Side-chain changes in a minibinder against a phage tail protein

The target is a phage tail protein from Burkholderiaceae, possibly a single domain of it: MAVNWYVFTQSVIAAGAAVAKYSPTAKRQGVIHSAHAFNPTAAAITLNFYLGASAVAGTQIWQVSVPAGKTISIPELVNLKIPNPNMLFVDGAGVTLTITGAEADVA

The starting binder is a minibinder of 73 residues: MSEEELLALLTKEEREILERIMREADGRASNEQIIAIYRVLLNVGKRAGLSPYKYQKLRAVIFRIVDEAIDND

Modelled complex:
Amino acid sequence: MAVNWYVFTQSVIAAGAAVAKYSPTAKRQGVIHSAHAFNPTAAAITLNFYLGASAVAGTQIWQVSVPAGKTISIPELVNLKIPNPNMLFVDGAGVTLTITGAEADVA
Amino acid sequence: MSEEELLALLTKEEREILERIMREADGRASNEQIIAIYRVLLNVGKRAGLSPYKYQKLRAVIFRIVDEAIDND
Repeated sequence: MAVNWYVFTQSVIAAGAAVAKYSPTAKRQGVIHSAHAFNPTAAAITLNFYLGASAVAGTQIWQVSVPAGKTISIPELVNLKIPNPNMLFVDGAGVTLTITGAEADVA
Repeated sequence: MSEEELLALLTKEEREILERIMREADGRASNEQIIAIYRVLLNVGKRAGLSPYKYQKLRAVIFRIVDEAIDND
């Protein structure tokens, strides 16, 4: 079984409809090792996390508020498994999101 | 907090969801069933105000119970 370590995403979350921030390669799954969010704005921002084929209320699996000007860790995402074809979607425009992890073959 | 105390945080409805998954899964939980487990965890974590440690512990307990039930058929 091959394990690859890398950054799943490091990006500023865009306004508008949530897009996939991580999509595992076919026949593989992602496992999150760390997740951090930086909010450079003057107001608290809520991040919503969705696991599945789309970002809708029925696929939301976590939510967290990032205080104005703060960086937080999101330990509830650590060890989240994201098996293909599930994708990880996030909304929370303006927040810089950093997620690292590993990919491995799906058994 | 013991596994029994953590599991007591689930509502009857949430336990029924997990029991249905354990009954209906065929060899492993489907991607949709996995999402349903995470949604139960979201609701419990927010309702009970779980610390990250307790959330992660409850998650581990729930996935272990579901996996064991599926393996035992």

The site includes strand residues of the target (L51, I61 to Q63, N79 to K81, P83), short helical stretches (A57 to T59, P75 and E76) and loop residues (Q60, V78, N84 to N86). The binder faces it with helix 3, which bears positions 31 to 46, and helix 4, which bears positions 52 to 66. All structures and outcomes described here are predicted by a model, and none is measured by experiment. Each step changes the binder and is compared with the parent sequence, meaning the best design up to that point.

1. Y55→H replaces a helix 4 tyrosine that rests against target W62 and E76. The change is expected to hurt, and the parent sequence stays. The variant cannot be placed on the target with confidence, so its contacts are unknown. The smaller, more polar histidine ring probably covers the tryptophan less well.

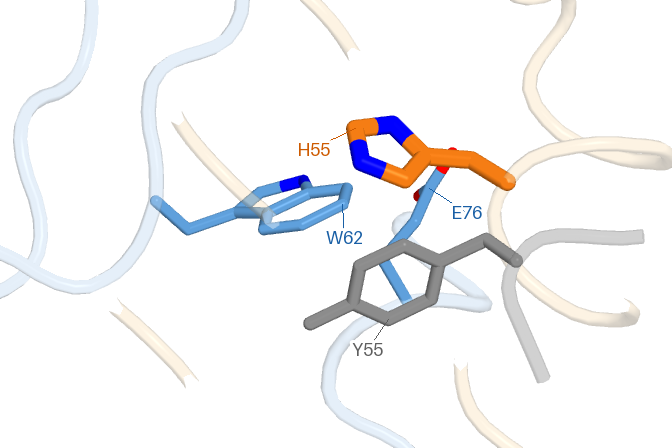
Y55→H beside target W62 and E76, with the old side chain in gray, the new one in orange and target residues in blue. In every panel, a dashed line is a polar contact in that particular model; only those that persist from model to model count as bonds in the text.

2. I35→T alters a helix 3 isoleucine that touches target L51. The predicted effect is positive, and T35 enters the parent sequence. The threonine hydrogen-bonds to target N86 and the L51 backbone and lies against T59, while the backbone of binder N31 gains a bond to target N86. A hydroxyl on a similarly branched side chain seems to satisfy polar groups that isoleucine cannot.

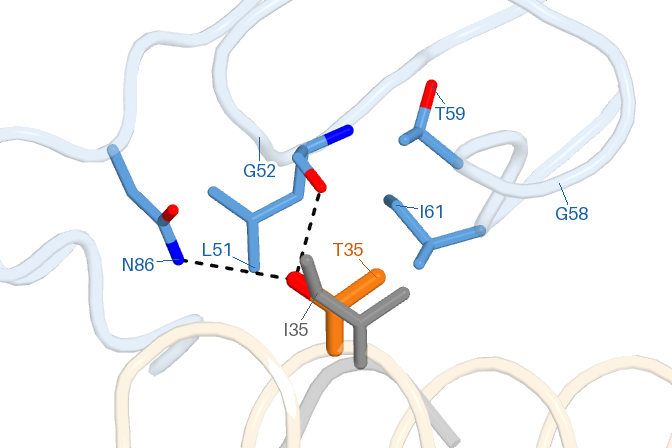
I35→T among target L51, G52, G58, T59, I61 and N86.

3. L42→F exchanges the helix 3 leucine lying along target Q60, I61 and W62. This is expected to enhance affinity greatly, and F42 is carried forward. Phenylalanine keeps those neighbours and also reaches target Q63. Its broad, flat ring probably covers this stretch more fully than leucine does.

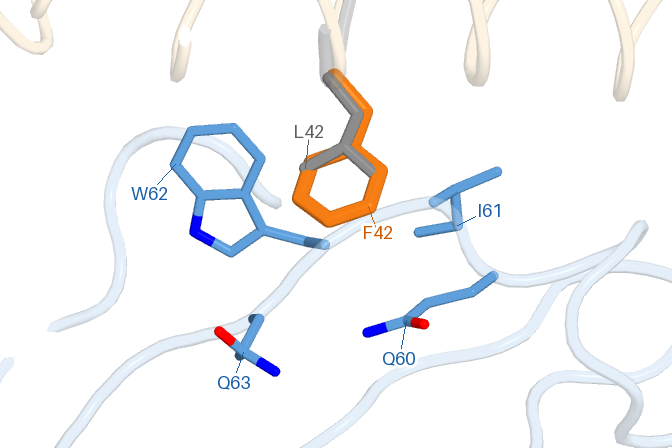
L42→F with target Q60, I61, W62 and Q63.

4. P52→Q + R59→A changes helix 4 where the proline sits against target P75 and E76 and the arginine hydrogen-bonds to the target backbone at E76 and V78. The predicted effect is strongly negative, and neither change is kept. No reliable arrangement of the complex emerges. Added bulk at 52 and lost bonds at 59 may both contribute, but this step cannot separate them.

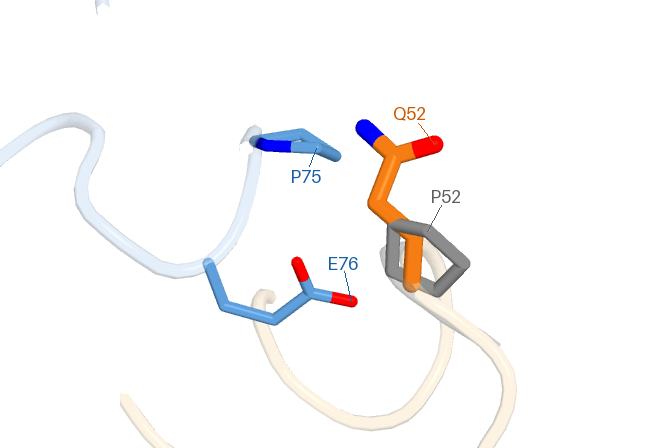
P52→Q next to target P75 and E76.

5. P52→A replaces only the proline, the neighbour of target P75 and E76. Predicted affinity is essentially unchanged, and the parent sequence keeps P52. Alanine still meets target P75, though no longer E76, which suggests that a small side chain suffices and the proline ring is dispensable.

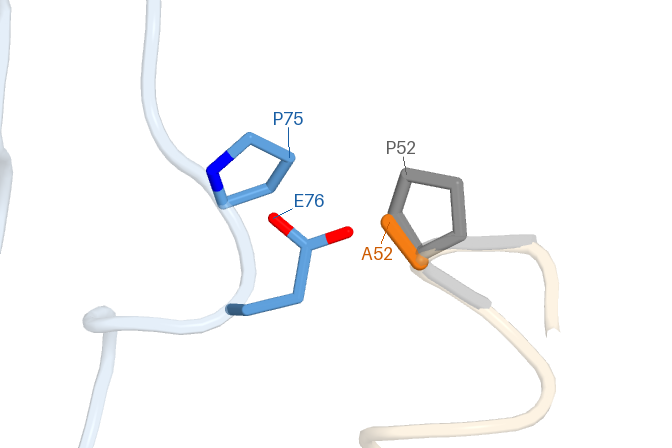
P52→A with target P75 and E76.

6. Y38→T acts on a helix 3 tyrosine that nestles among target L51, I61 and L80 and hydrogen-bonds to the K81 backbone. The change is expected to hurt severely and is set aside. The binder's position becomes uncertain. Threonine also has a hydroxyl, but is presumably too short to cover the hydrophobic patch or reach the backbone beyond it.

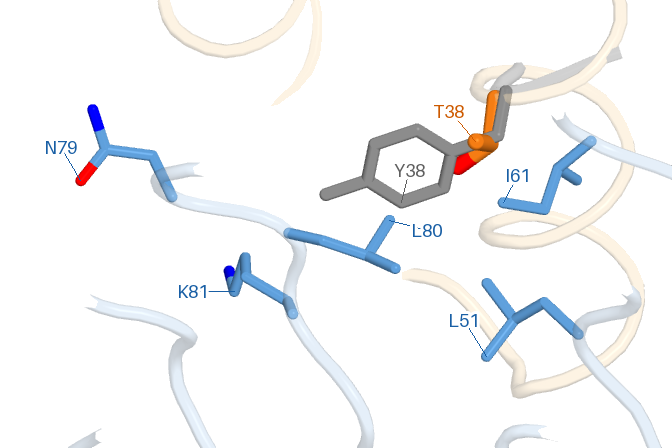
Y38→T among target L51, I61, N79, L80 and K81.

7. R39→L + F42→M alters helix 3, where the arginine hydrogen-bonds to the target backbone at A57, G58 and Q60 and the phenylalanine spans target Q60 to Q63. Together they are expected to reduce affinity sharply, so the parent sequence stands. The modelled complex is too uncertain to interpret. Loss of the arginine's bonds, of the aromatic ring, or of both could be responsible.

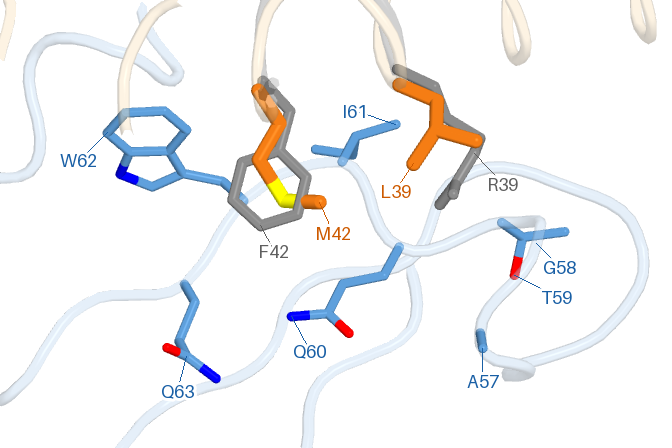
R39→L + F42→M along target A57 to Q63.

8. R59→K + V66→I pairs a change at the arginine bonded to the backbone of target E76 and V78 with one at a helix 4 valine that has no lasting contact. The predicted effect is neutral, and the pair is not adopted. Lysine makes the same backbone bonds, and I66 likewise finds no steady partner. Binder Q56 gains a bond to the target V78 backbone, and binder F63 meets target K81. One long, positively charged donor apparently substitutes for another.

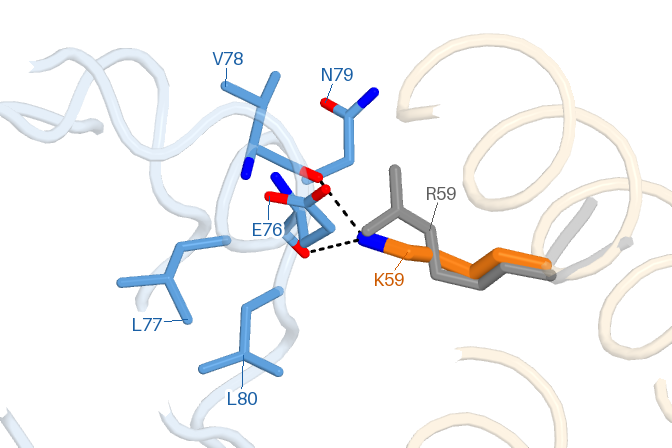
R59→K beside target E76 to L80.

9. K46→E reverses the charge of a helix 3 lysine that leans on target W62 and hydrogen-bonds to the Q63 backbone. This is expected to reduce affinity, and K46 remains. Glutamate only grazes target Q63. It is shorter than lysine and cannot donate a hydrogen bond to a backbone carbonyl, which may explain the loss.

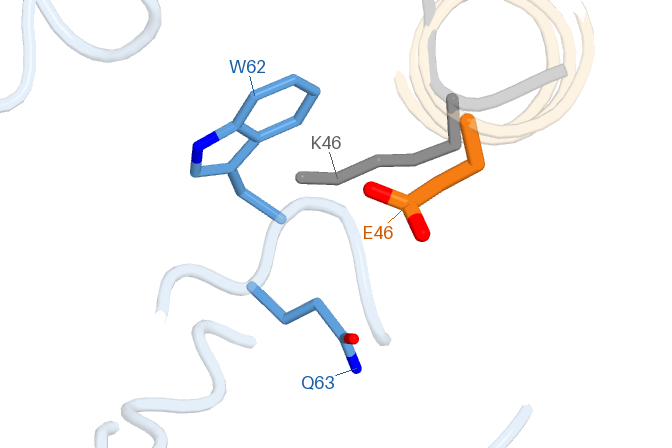
K46→E with target W62 and Q63.

10. P52→R puts arginine in place of the proline adjoining target P75 and E76. A large negative effect is predicted, and the change is dropped. Arginine touches only target P75. Further away, binder K46 loses its hold on target W62 and Q63, and binder N31 its bond to the target P83 backbone. Since alanine gives up the E76 contact without penalty, the likelier cause is a long side chain shifting the whole binder.

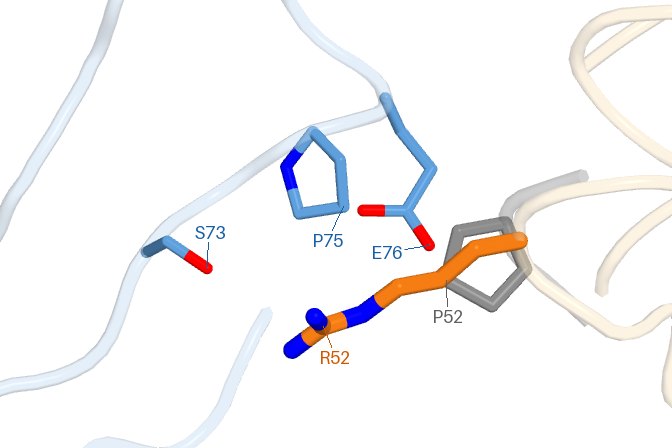
P52→R near target S73, P75 and E76.

11. R39→L, now alone, replaces the arginine that lies over target G58 and bonds to the backbone of A57, G58 and Q60. It is expected to hurt greatly, and R39 is retained. No dependable placement is found, so this change suffices for a loss like that in step 7, leaving the effect of methionine at 42 unknown. Leucine's side chain has no hydrogen-bond donors, which this stretch of backbone appears to need.

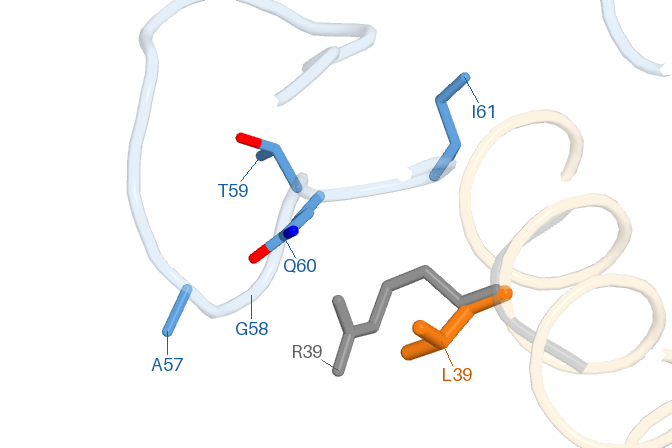
R39→L facing target A57 to I61.

12. R59→V places a short, branched residue where arginine bonds to the backbone of target E76 and V78. The predicted effect is negative, and the parent sequence is unchanged. Valine makes no persistent contact, and binder N31 loses its bond to target P83. Binder Q56 picks up backbone bonds to target E76 and V78, and binder R39 touches target T59, but these apparently do not compensate for a side chain too short to reach the target.

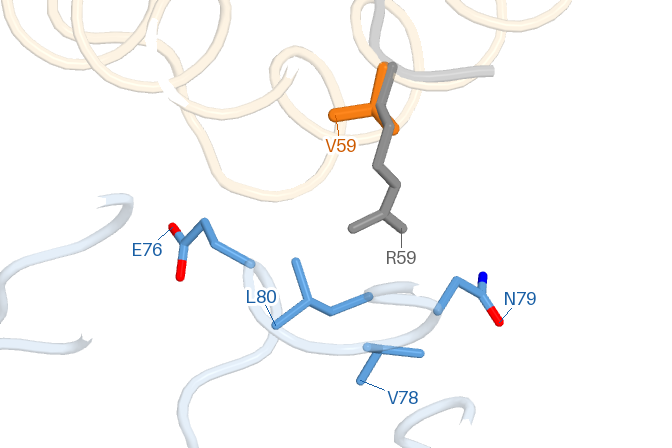
R59→V with target E76, V78, N79 and L80.

13. P52→Y introduces an aromatic ring at the proline that contacts target P75 and E76. The change is expected to reduce affinity substantially and is not kept. The prediction does not settle on a trustworthy complex. Taken with the alanine and arginine variants, this suggests that position 52 has little room.

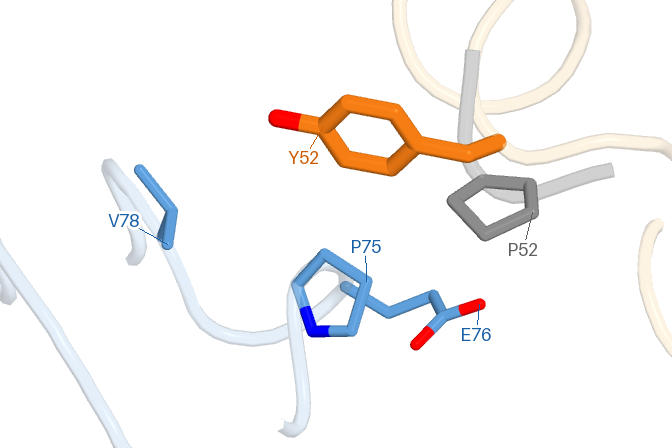
P52→Y beside target P75, E76 and V78.

14. N31→A + R59→Q involves both helices. The asparagine bonds to the backbone of target P83 and N84, touches P83 and N86, and bonds to N86 through its own backbone; the arginine bonds to the backbone of target E76 and V78. The pair is expected to help, and both changes join the parent sequence. A31 lies against target P85 and N86 and keeps its backbone bond, while Q59 rests on target N79. Binder Y38 gains a bond to the target N79 backbone and contact with K81, and binder Q56 bonds to the target V78 backbone. The smaller residues may let their neighbours settle closer, although neither change can be credited alone.

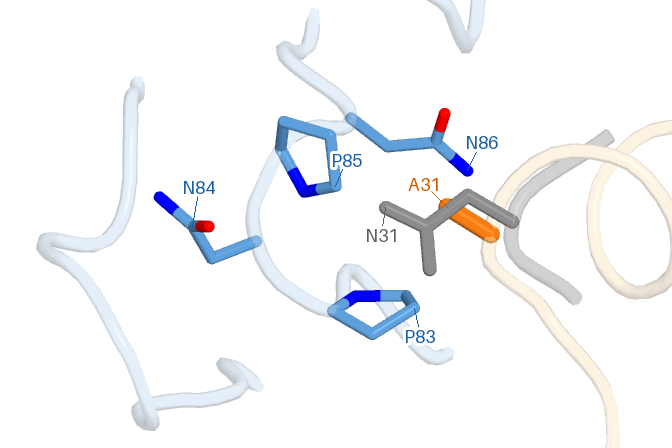
N31→A with target P83, N84, P85 and N86.

15. A31→Q lengthens the residue that sits against target P85 and N86 and bonds to N86 through its backbone. The predicted effect is negative, so A31 stays. Glutamine makes the same contacts, which therefore do not explain the result. One possibility is that a flexible side chain is restrained without gaining anything in return.

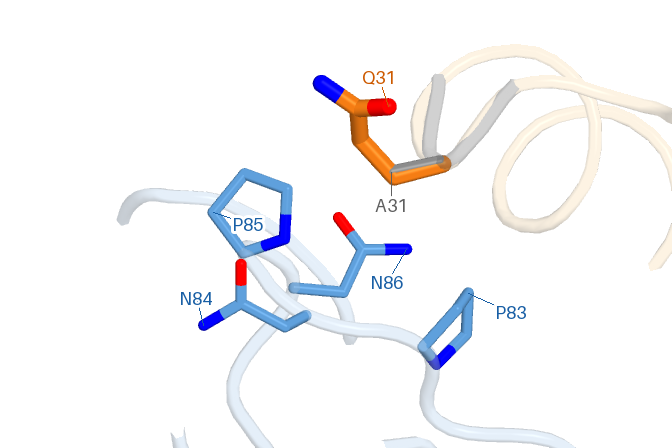
A31→Q alongside target P83 to N86.

16. F63→L replaces a helix 4 phenylalanine in contact with target K81. This is expected to hurt, and F63 is kept. Leucine has no stable contact with the target, and binder Q56 and Q59 both lose their interactions with target N79. The ring probably lies along the lysine's hydrocarbon stem and steadies this part of the helix.

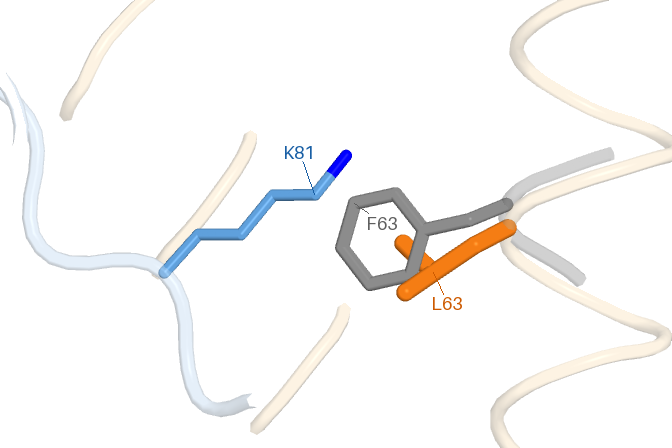
F63→L next to target K81.

17. F42→Y adds a hydroxyl to the ring that spans target Q60 to Q63. No appreciable difference is predicted, and the parent sequence keeps F42. Tyrosine hydrogen-bonds to target Q60 and still covers Q60 to W62, but not Q63, while binder R39 gains contact with target I61. The shared aromatic ring seems to matter more than these details.

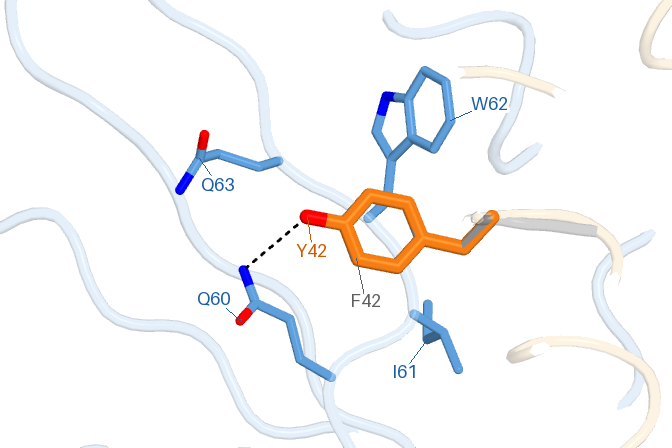
F42→Y against target Q60, I61, W62 and Q63.

The best design overall is that of step 14, which carries N31→A + I35→T + L42→F + R59→Q relative to the start. It is predicted to bind far better than the starting binder, and its interface is modelled with confidence.

Its sequence is: MSEEELLALLTKEEREILERIMREADGRASAEQITAIYRVLFNVGKRAGLSPYKYQKLQAVIFRIVDEAIDND

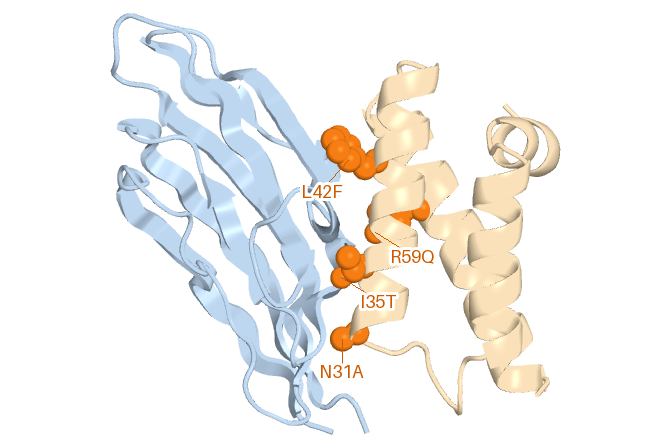
The whole final complex, with the target in pale blue, the binder in pale orange and side chains that differ from the start as orange spheres.

Against this target, the predictions favor aromatic packing combined with hydrogen bonds to exposed backbone. On binder helix 3, the interface rests on Y38 over target L51, I61 and L80, on R39 bonding to the target backbone at A57, G58 and Q60, and on phenylalanine or tyrosine at 42 beside target W62. Threonine is preferred to isoleucine at 35, and alanine to glutamine at 31. Lysine is preferred to glutamate at 46, although it is not among the final design's steady contacts.

On helix 4, the predictions favor a compact residue at 52, either proline or alanine, with Y55 against target W62 and F63 against target K81. Binder Q56 supplies further hydrogen bonds but is never varied. Position 59 suits a long polar side chain: arginine, lysine or, together with A31, glutamine. The changes to avoid most are bulk at 52, a short residue in place of Y38 and a nonpolar one in place of R39. Lesser predicted penalties follow from smaller side chains at 55 and 63, valine at 59 and a negative charge at 46.